Tuning a minibinder against HPr

The target was the phosphocarrier protein HPr from Bacillota: MIREEIQVGGPHGLHARPAARLVQEAAKFQSRLRLYRGEKVADVKSILEVMSLAARPGERIILEADGPDEKEAVERLRALIRGEVPS

The starting design was a 93-residue minibinder: EEEEEEEEEANELIMELLEIILQFEEQYKKGKNNSPELRKLRKKFVELLKKIVKKFNIEVSDPYFRKMNGPEYDYEEFDELIDEIMMQIAEKQ

Co-folded model of the target and the binder:
């Protein structure tokens, strides 16, 4: 299990399209994936839960990955959360 | 039971709608603003939006529908539309 604190990037944070990209990528991994924003928690594979976090640019959130591909998942999702990957 | 099914269905439909927007953005960035692929994506978007509006009793103003058929693309407005849909679904759940 990996837990990593990540600063939310991009001009608009984890809204609509950035959230969709994150969820789309998260679905490719077998690991259980969670985001924590204070007391709020979201399953990264659920678009409704991710968008409900309302994580804004500059906020620090925790990514938790637990599974056989947890390292790869964290590496990929970190880049998306930071707004470093346009894909 | 029924609320869990509606939430799961809402999750799937919203993700589907967003995936269409992502594909639209990709094609648009390639400079194919009026391609057959973009027209097909717009049609899929409108059909799915109508389904969501009907299923969850969502209020969406006519300008969003007209802009989807217009000569100019503004996918930032699609993001605003998605945010509004999500808010209304959350209010009704």
């Amino acid at each position: 299990m990996i837990r990593e604190e990540i600063q939310v990037g991009g001009p608009h944070g984890l809204h609509a399209r950035p959230a969709a990209r994150l969820v789309q990528e998260a679905a490719k991994f077998q690991s259980r994936l969670r985001l924590y924003r204070g007391e709020k928690v979201a399953d990264v594979k659920s678009i409704l839960e991710v968008m409900s976090l309302a994580a804004r640019p500059g906020e620090r959130i925790i990514l938790e990955a637990d599974g056989p591909d947890e390292k790869e998942a964290v590496e990929r999702l970190r880049a998306l959360i930071r707004g470093e990957v346009p894909s | 039971e029924e609320e869990e099914e509606e939430e799961e269905e809402a999750n799937e439909l919203i993700m589907e709608l967003l995936e269409i927007i992502l594909q639209f953005e990709e094609q648009y960035k390639k400079g194919k603003n009026n391609s057959p692929e973009l027209r097909k994506l717009r049609k899929k978007f409108v059909e799915l939006l109508k389904k969501i509006v009907k299923k969850f009793n969502i209020e969406v103003s006519d300008p969003y529908f007209r802009k989807m058929n217009g000569p100019e693309y503004d996918y930032e407005e699609f993001d605003e539309l998605i945010d509004e849909i999500m808010m209304q679904i959350a209010e009704k759940q």

The site on HPr had a basic side, around R17 and R21, and a hydrophobic patch of A16, A20, V23, I47, L48 and M51. The target's loop residues H15 and S46 offered polar groups at the edges. The binder covered this surface with its first and fourth helices.

All structures and outcomes here came from a prediction model, and real binding may differ. Each mutant was made from the baseline, the best design up to that point, and compared with it. Replacements always refer to the binder.

1. A10K/Y75F/D79T changed both helices. A10 had grazed the target's L48 and Y75 had rested on its R17, while D79 had lain against A16 and R17 and formed a salt bridge with the arginine. Against the baseline, the mutant was predicted to bind more weakly. It had no reliable pose from which to read contacts. Losing the salt bridge was a plausible cause, though any of the three replacements could have contributed.

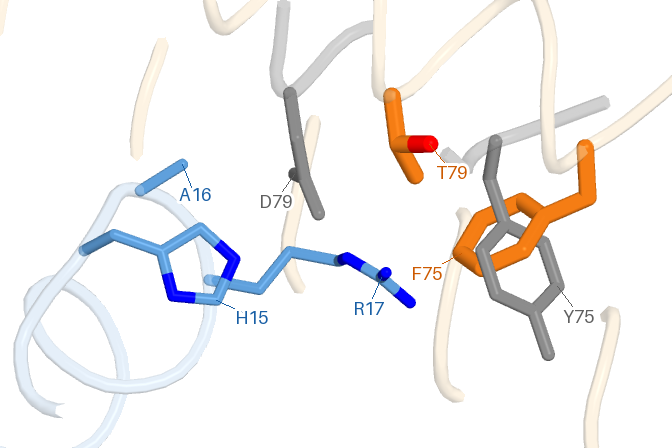
D79T and Y75F overlaid on the baseline's pose near the target's H15, A16 and R17, with old side chains in gray, new ones in orange and target residues in blue. In every panel, a dashed line is a polar contact in that particular model; the description keeps to bonds found in a majority of the models.

2. I21M/D79R replaced two residues that touched the target's R17, one by packing and the other also through charge. Taken as a whole, the mutant was expected to bind far less tightly than the baseline. The model could not place it with confidence. An arginine at 79 would face another arginine, probably turning attraction into repulsion.

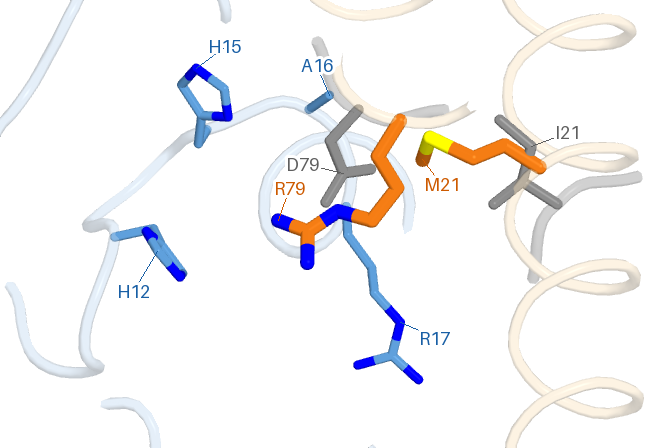
D79R and I21M near the target's H15, A16 and R17.

3. E1S altered the binder's first residue, which had no lasting contact with HPr. The affinity prediction came back higher, and this mutant became the baseline. The serine made no steady contact either, so the interface offered no explanation for the gain.

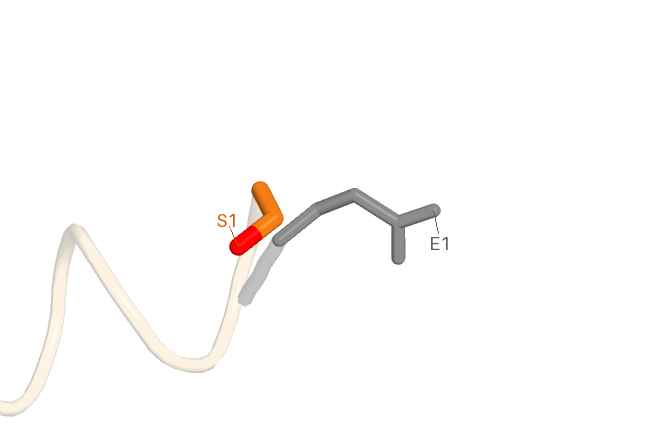
E1S, with no target residue near enough to be drawn.

4. I14V/L22I/E25D made three conservative changes in the first helix. I14 had packed against the target's I47, L22 against its R17, A20 and R21, and E25 had formed salt bridges with both arginines. Predicted binding stayed about where it was, and the baseline was kept. V14 touched L48 as well as I47, but I22 lost R17, the shorter D25 bridged only to R17, and the binder's D79 came away from A16. Small gains and losses may have cancelled.

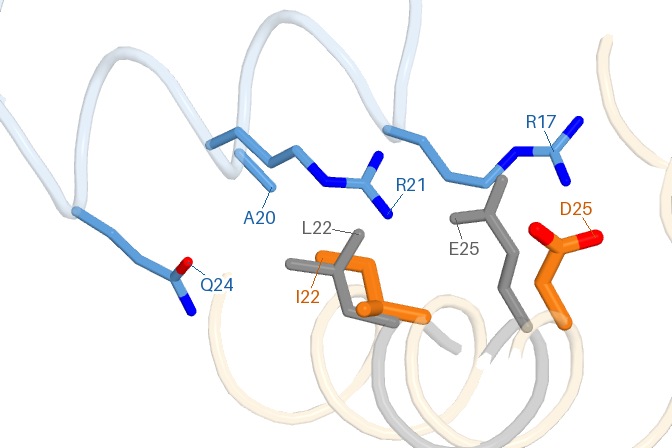
L22I and E25D beside the target's R17, A20 and R21.

5. E19M/I21T/L22Q came next. E19 had only skimmed the target's Q24, whereas I21 and L22 had both leaned on its R17, with L22 also covering A20 and R21. Carrying these replacements, the binder formed a weaker modelled interaction than the baseline did. M19 remained marginal, T21 hardly reached R17, and Q22 held no steady contact. The pose shifted, bringing the binder's I14 and Q93 onto L48 while separating E25 from R21 and Y75 from R17. Arginine has a hydrocarbon stem beneath its charged tip, and polar residues at 21 and 22 probably covered such stems poorly.

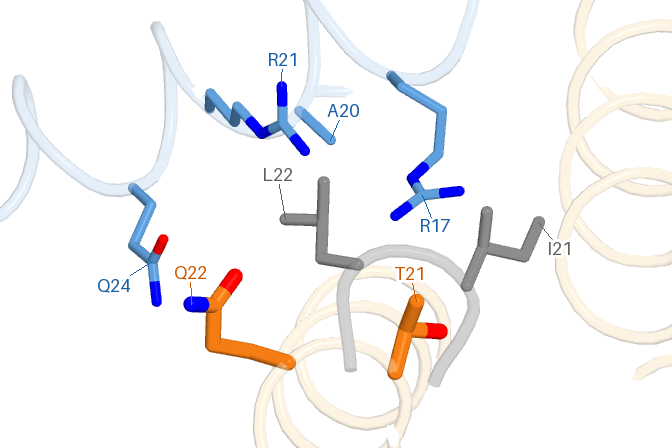
L22Q and I21T beside the target's R17, A20 and R21.

6. M15V/L22D/E25W involved three well-connected residues. M15 had spanned the target's A20, V23, Q24 and I47, L22 had lain over R17, A20 and R21, and E25 had paired with the two arginines. Set beside the baseline, this mutant was a much weaker binder in the prediction. No dependable pose emerged. Shortening a hydrophobic side chain, putting charge at a packing position and removing two salt bridges could each have hurt.

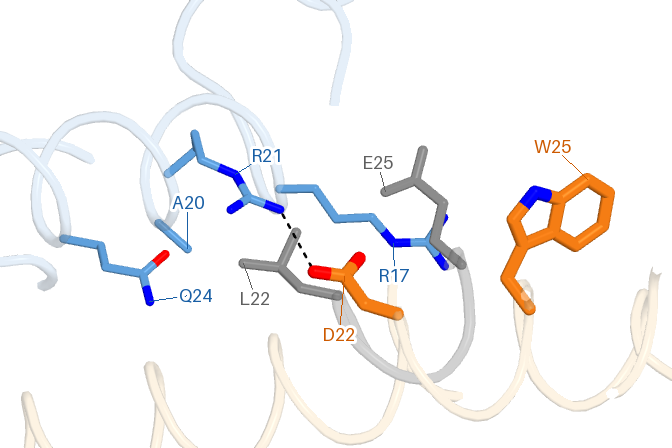
L22D and E25W near the target's R17, A20 and R21.

7. M15E/E19K/I82L replaced the same broadly packed methionine, along with E19 at the fringe of the target's Q24 and I82, which sat on its M51. The mutant was expected to hold HPr far less tightly than the baseline, and its position on the target was uncertain. The likeliest culprit was glutamate at 15, since burying a charge against valine and isoleucine is costly, but it was not tested alone.

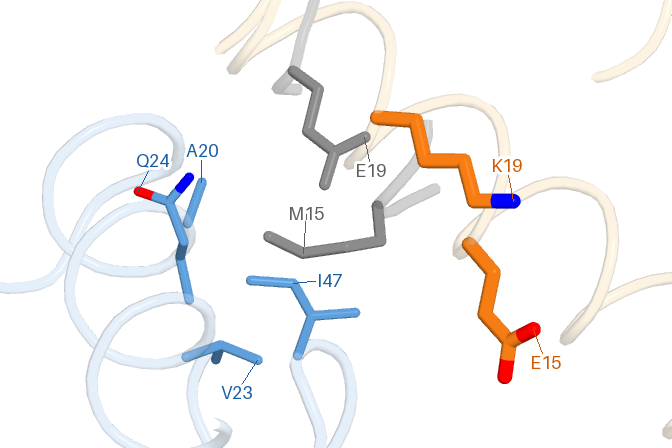
M15E and E19K near the target's A20, V23, Q24 and I47.

8. N11D/A90L paired an interface position with a peripheral one. N11 had hydrogen-bonded to the target's S46 and to the backbone of I47 and L48, and had packed on L48. A90 had no steady partner. The call on predicted affinity was upward, and both replacements entered the baseline. D11 kept all of the asparagine's contacts and added packing against S46, while L90 just brushed the target's S52. Because I47 and L48 begin a helix, their exposed backbone NH groups should suit a negatively charged acceptor. That made aspartate an appealing explanation, although L90 may have shared in the gain.

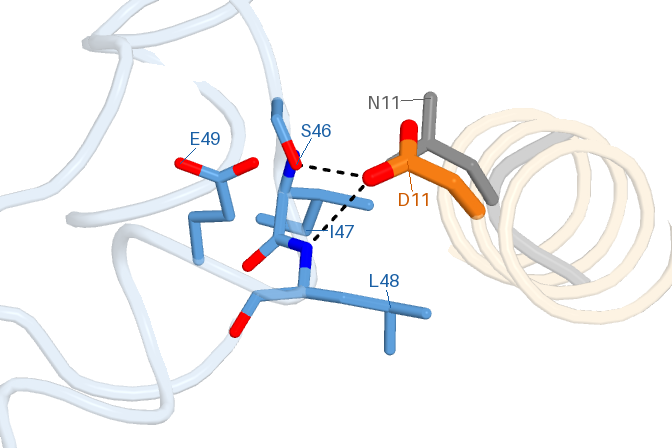
N11D beside the target's S46, I47 and L48.

9. A10I/D11W/Y75S replaced that hydrogen-bonding aspartate, its neighbor near the target's L48, and the tyrosine lying on the target's R17. Computed binding fell sharply, and no trustworthy pose was found. Tryptophan was probably too bulky for position 11 and could not accept hydrogen bonds as aspartate had, while serine at 75 would leave R17 less covered.

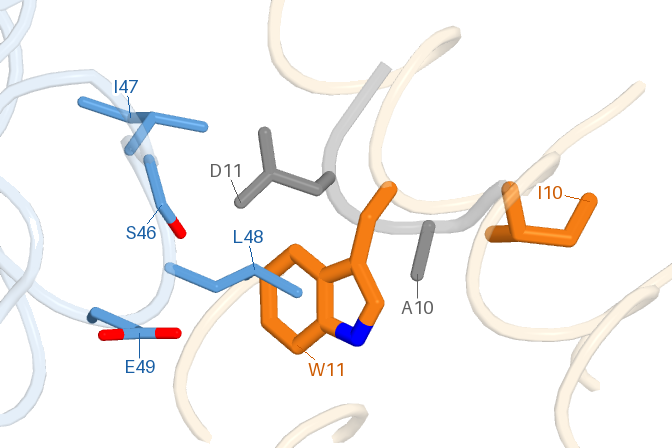
D11W and A10I overlaid on the baseline's pose near the target's S46, I47 and L48.

10. D11P changed only the residue bonded to the target's S46 and the backbone of I47 and L48. With proline there, the modelled interaction was weaker than the baseline's. P11 still packed against L48 but made none of the hydrogen bonds, which suggested that packing alone was not enough at this position.

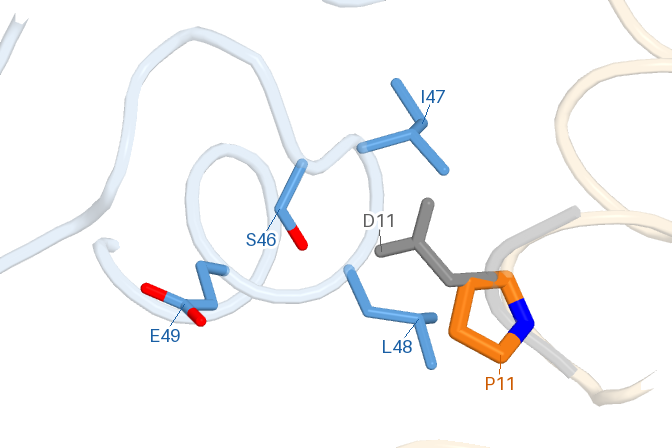
D11P beside the target's S46, I47 and L48.

11. D11N/I21N/E25D restored the original asparagine at the S46 site on HPr. It also replaced I21, which had packed on the target's R17, and E25, which had bridged R17 and R21. Relative to the baseline, the mutant was predicted to bind far more weakly. N11 kept the backbone hydrogen bonds but lost S46, and N21 and D25 merely grazed R17. The binder's L90 settled on S52, but its M15, D79 and I82 lost packing against Q24, R17 and M51 respectively. E25D had been tolerated in mutant 4 and N11 in the starting design, so suspicion fell on the polar residue at 21 or on the combination.

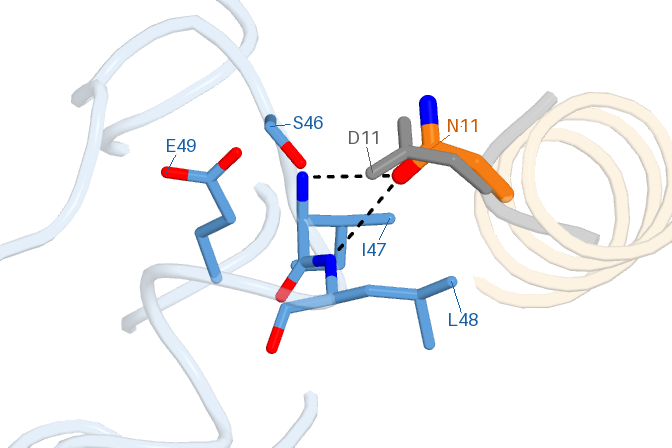
D11N beside the target's S46, I47 and L48.

12. D11M put a flexible, nonpolar side chain in place of the aspartate bonded to the target's S46, I47 and L48. On its own, this replacement was expected to leave binding far below the baseline. The model settled on no clear pose. Methionine presumably crowded the start of the target's helix without satisfying its NH groups.

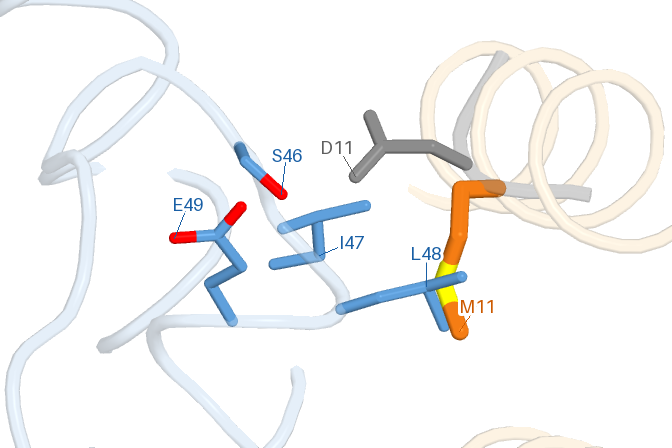
D11M overlaid on the baseline's pose near the target's S46, I47 and L48.

13. D79Q/D83E/L90V were all in the fourth helix. D79 had touched the target's A16 and paired with R17, D83 had packed against and hydrogen-bonded to H15, and L90 had brushed S52. The affinity prediction dropped steeply, with no reliable pose to inspect. As in mutants 1 and 2, the negative charge at 79 was gone, which made it a recurring suspect without isolating it.

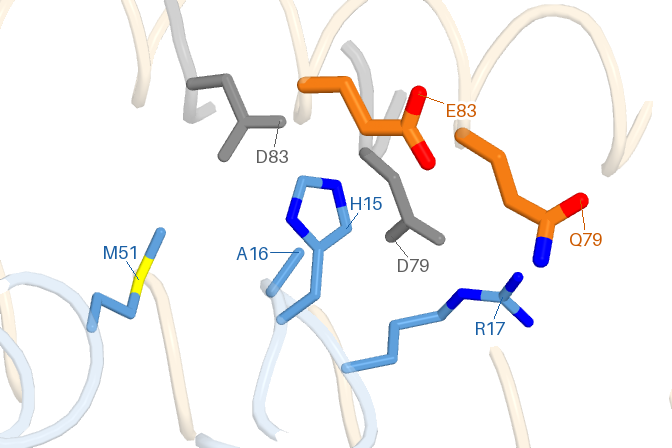
D79Q and D83E overlaid on the baseline's pose near the target's H15, A16 and R17.

14. E7R/N69K/E76D worked around the rim. E7 had lightly touched the target's L48, E76 had skimmed its H12 and R17, and the loop residue N69 had no regular contact. Predicted binding went up, and all three replacements were carried forward. R7 still only grazed L48, K69 stayed clear of HPr, and D76 just reached H12. These contacts did not account for the improvement.

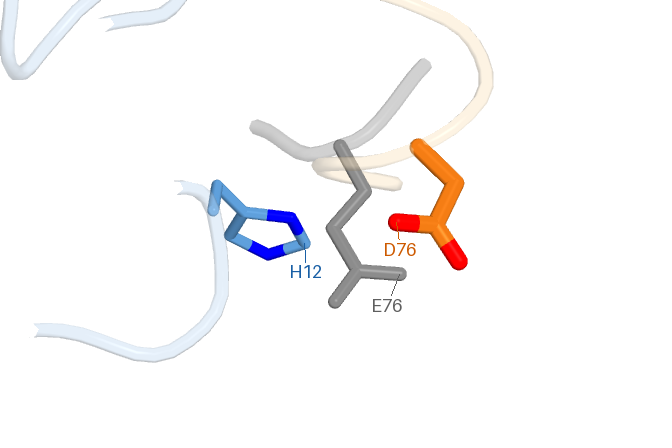
E76D near the target's H12.

15. I21L/L22I/D83V exchanged leucine and isoleucine at the two positions covering the target's R17, A20 and R21, and removed the aspartate bonded to its H15. With these replacements, the binder's modelled interaction was stronger than before, making this the new baseline. L21 packed on R17, I22 on R17 and R21, and V83 lay loosely near H15, A16 and M51. The binder's E80 took over hydrogen bonding to H15, and I14 gained L48, though I82 lost M51. Keeping the arginine stems covered while H15 found a new partner may have allowed a better fit, but no single replacement could be credited.

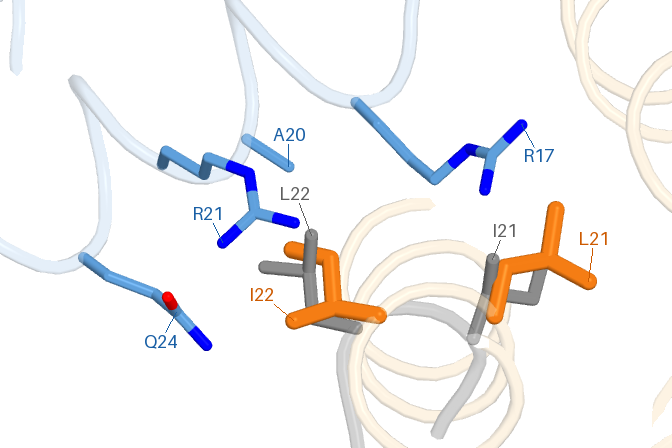
L22I and I21L beside the target's R17, A20 and R21.

16. D79P changed only the aspartate that packed on the target's A16 and formed a salt bridge with R17. Compared with the baseline, the mutant was a far weaker predicted binder, and it lacked a convincing pose. Proline removed the charge and may also have distorted the fourth helix, so the two effects could not be separated.

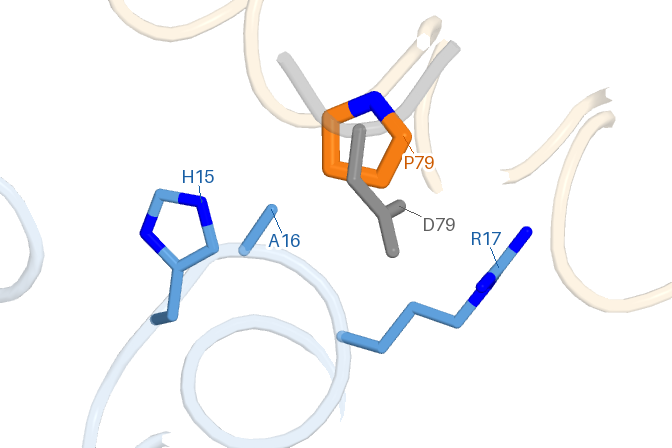
D79P near the target's H15, A16 and R17.

17. E25K reversed the charge on the residue bridging the target's R17 and R21. This one replacement was expected to make binding much looser than the baseline's. The model could not dock the mutant with any certainty. A lysine facing two arginines most likely replaced the salt bridges with repulsion.

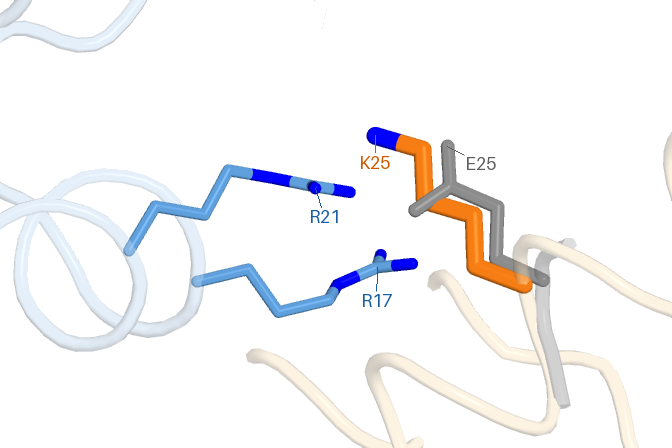
E25K overlaid on the baseline's pose near the target's R17 and R21.

18. D11L swapped the aspartate bonded to the target's S46, I47 and L48 for a nonpolar residue of similar shape. Predicted affinity came out far lower. L11 packed on L48 with no hydrogen bonds, and although the binder's L90 also reached L48, its I14 lost both I47 and L48. Shape apparently could not substitute for polar atoms. Proline had cost less here than leucine or methionine, perhaps because it was more compact.

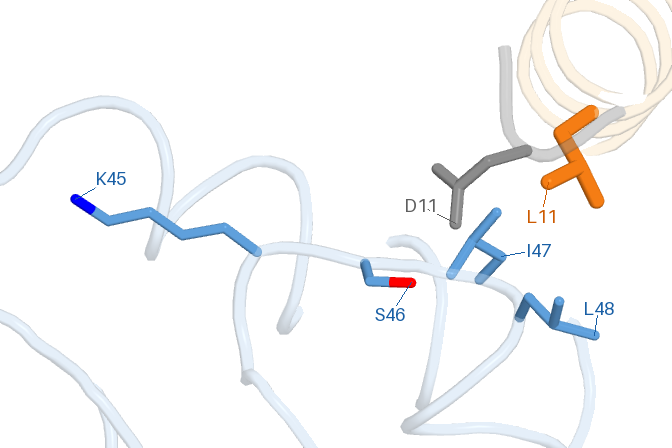
D11L beside the target's S46, I47 and L48.

19. D11N/M15L made two mild changes, one at the hydrogen bonds to the target's S46, I47 and L48, the other at the methionine spanning its A20, V23, Q24 and I47. Computed binding went down. N11 retained every contact the aspartate had made, and L15 kept all but Q24. The binder's E19 gained a hydrogen bond to Q24 and its V83 packed on M51, evidently without compensating. The missing charge at 11, the shorter reach at 15, or both could have been responsible.

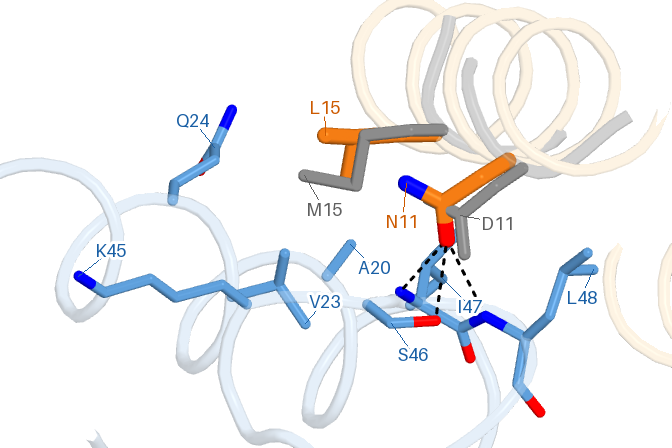
D11N and M15L near the target's A20, V23, Q24, S46, I47 and L48.

The best design overall was mutant 15, which carried E1S/E7R/N11D/I21L/L22I/N69K/E76D/D83V/A90L. It had a confidently modelled interface and was predicted to bind far better than the starting design.

Its sequence was: SEEEEEREEADELIMELLEILIQFEEQYKKGKNNSPELRKLRKKFVELLKKIVKKFNIEVSDPYFRKMKGPEYDYDEFDELIVEIMMQILEKQ

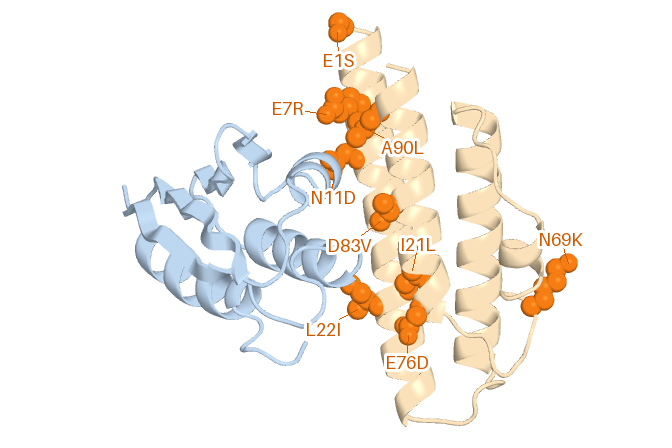
The final complex, with the target in pale blue, the binder in pale orange and side chains that differ from the start as orange spheres.

For this target, the predictions favored a small hydrogen-bond acceptor at binder position 11, facing HPr's S46 and the backbone of I47 and L48. The best designs used aspartate, asparagine could make the same bonds, and every nonpolar substitute fared worse. Next to it, the binder's I14, M15, L18 and M86 covered the target's hydrophobic patch. Methionine was the safest choice at 15, although its alternatives were only tried in combination.

Around the target's R17 and R21, the predictions favored hydrophobic packing on the stems and acids at the tips. The binder's L21, I22 and Y75 supplied the packing. E25 bridged both arginines, and D79 paired with R17, as did D76 in the final model. The target's H15 accepted either D83 or E80 as a partner. The changes to avoid, by these predictions, were bulky or nonpolar residues at 11, polar residues at 21 and 22, and any loss or reversal of negative charge at 25 or 79.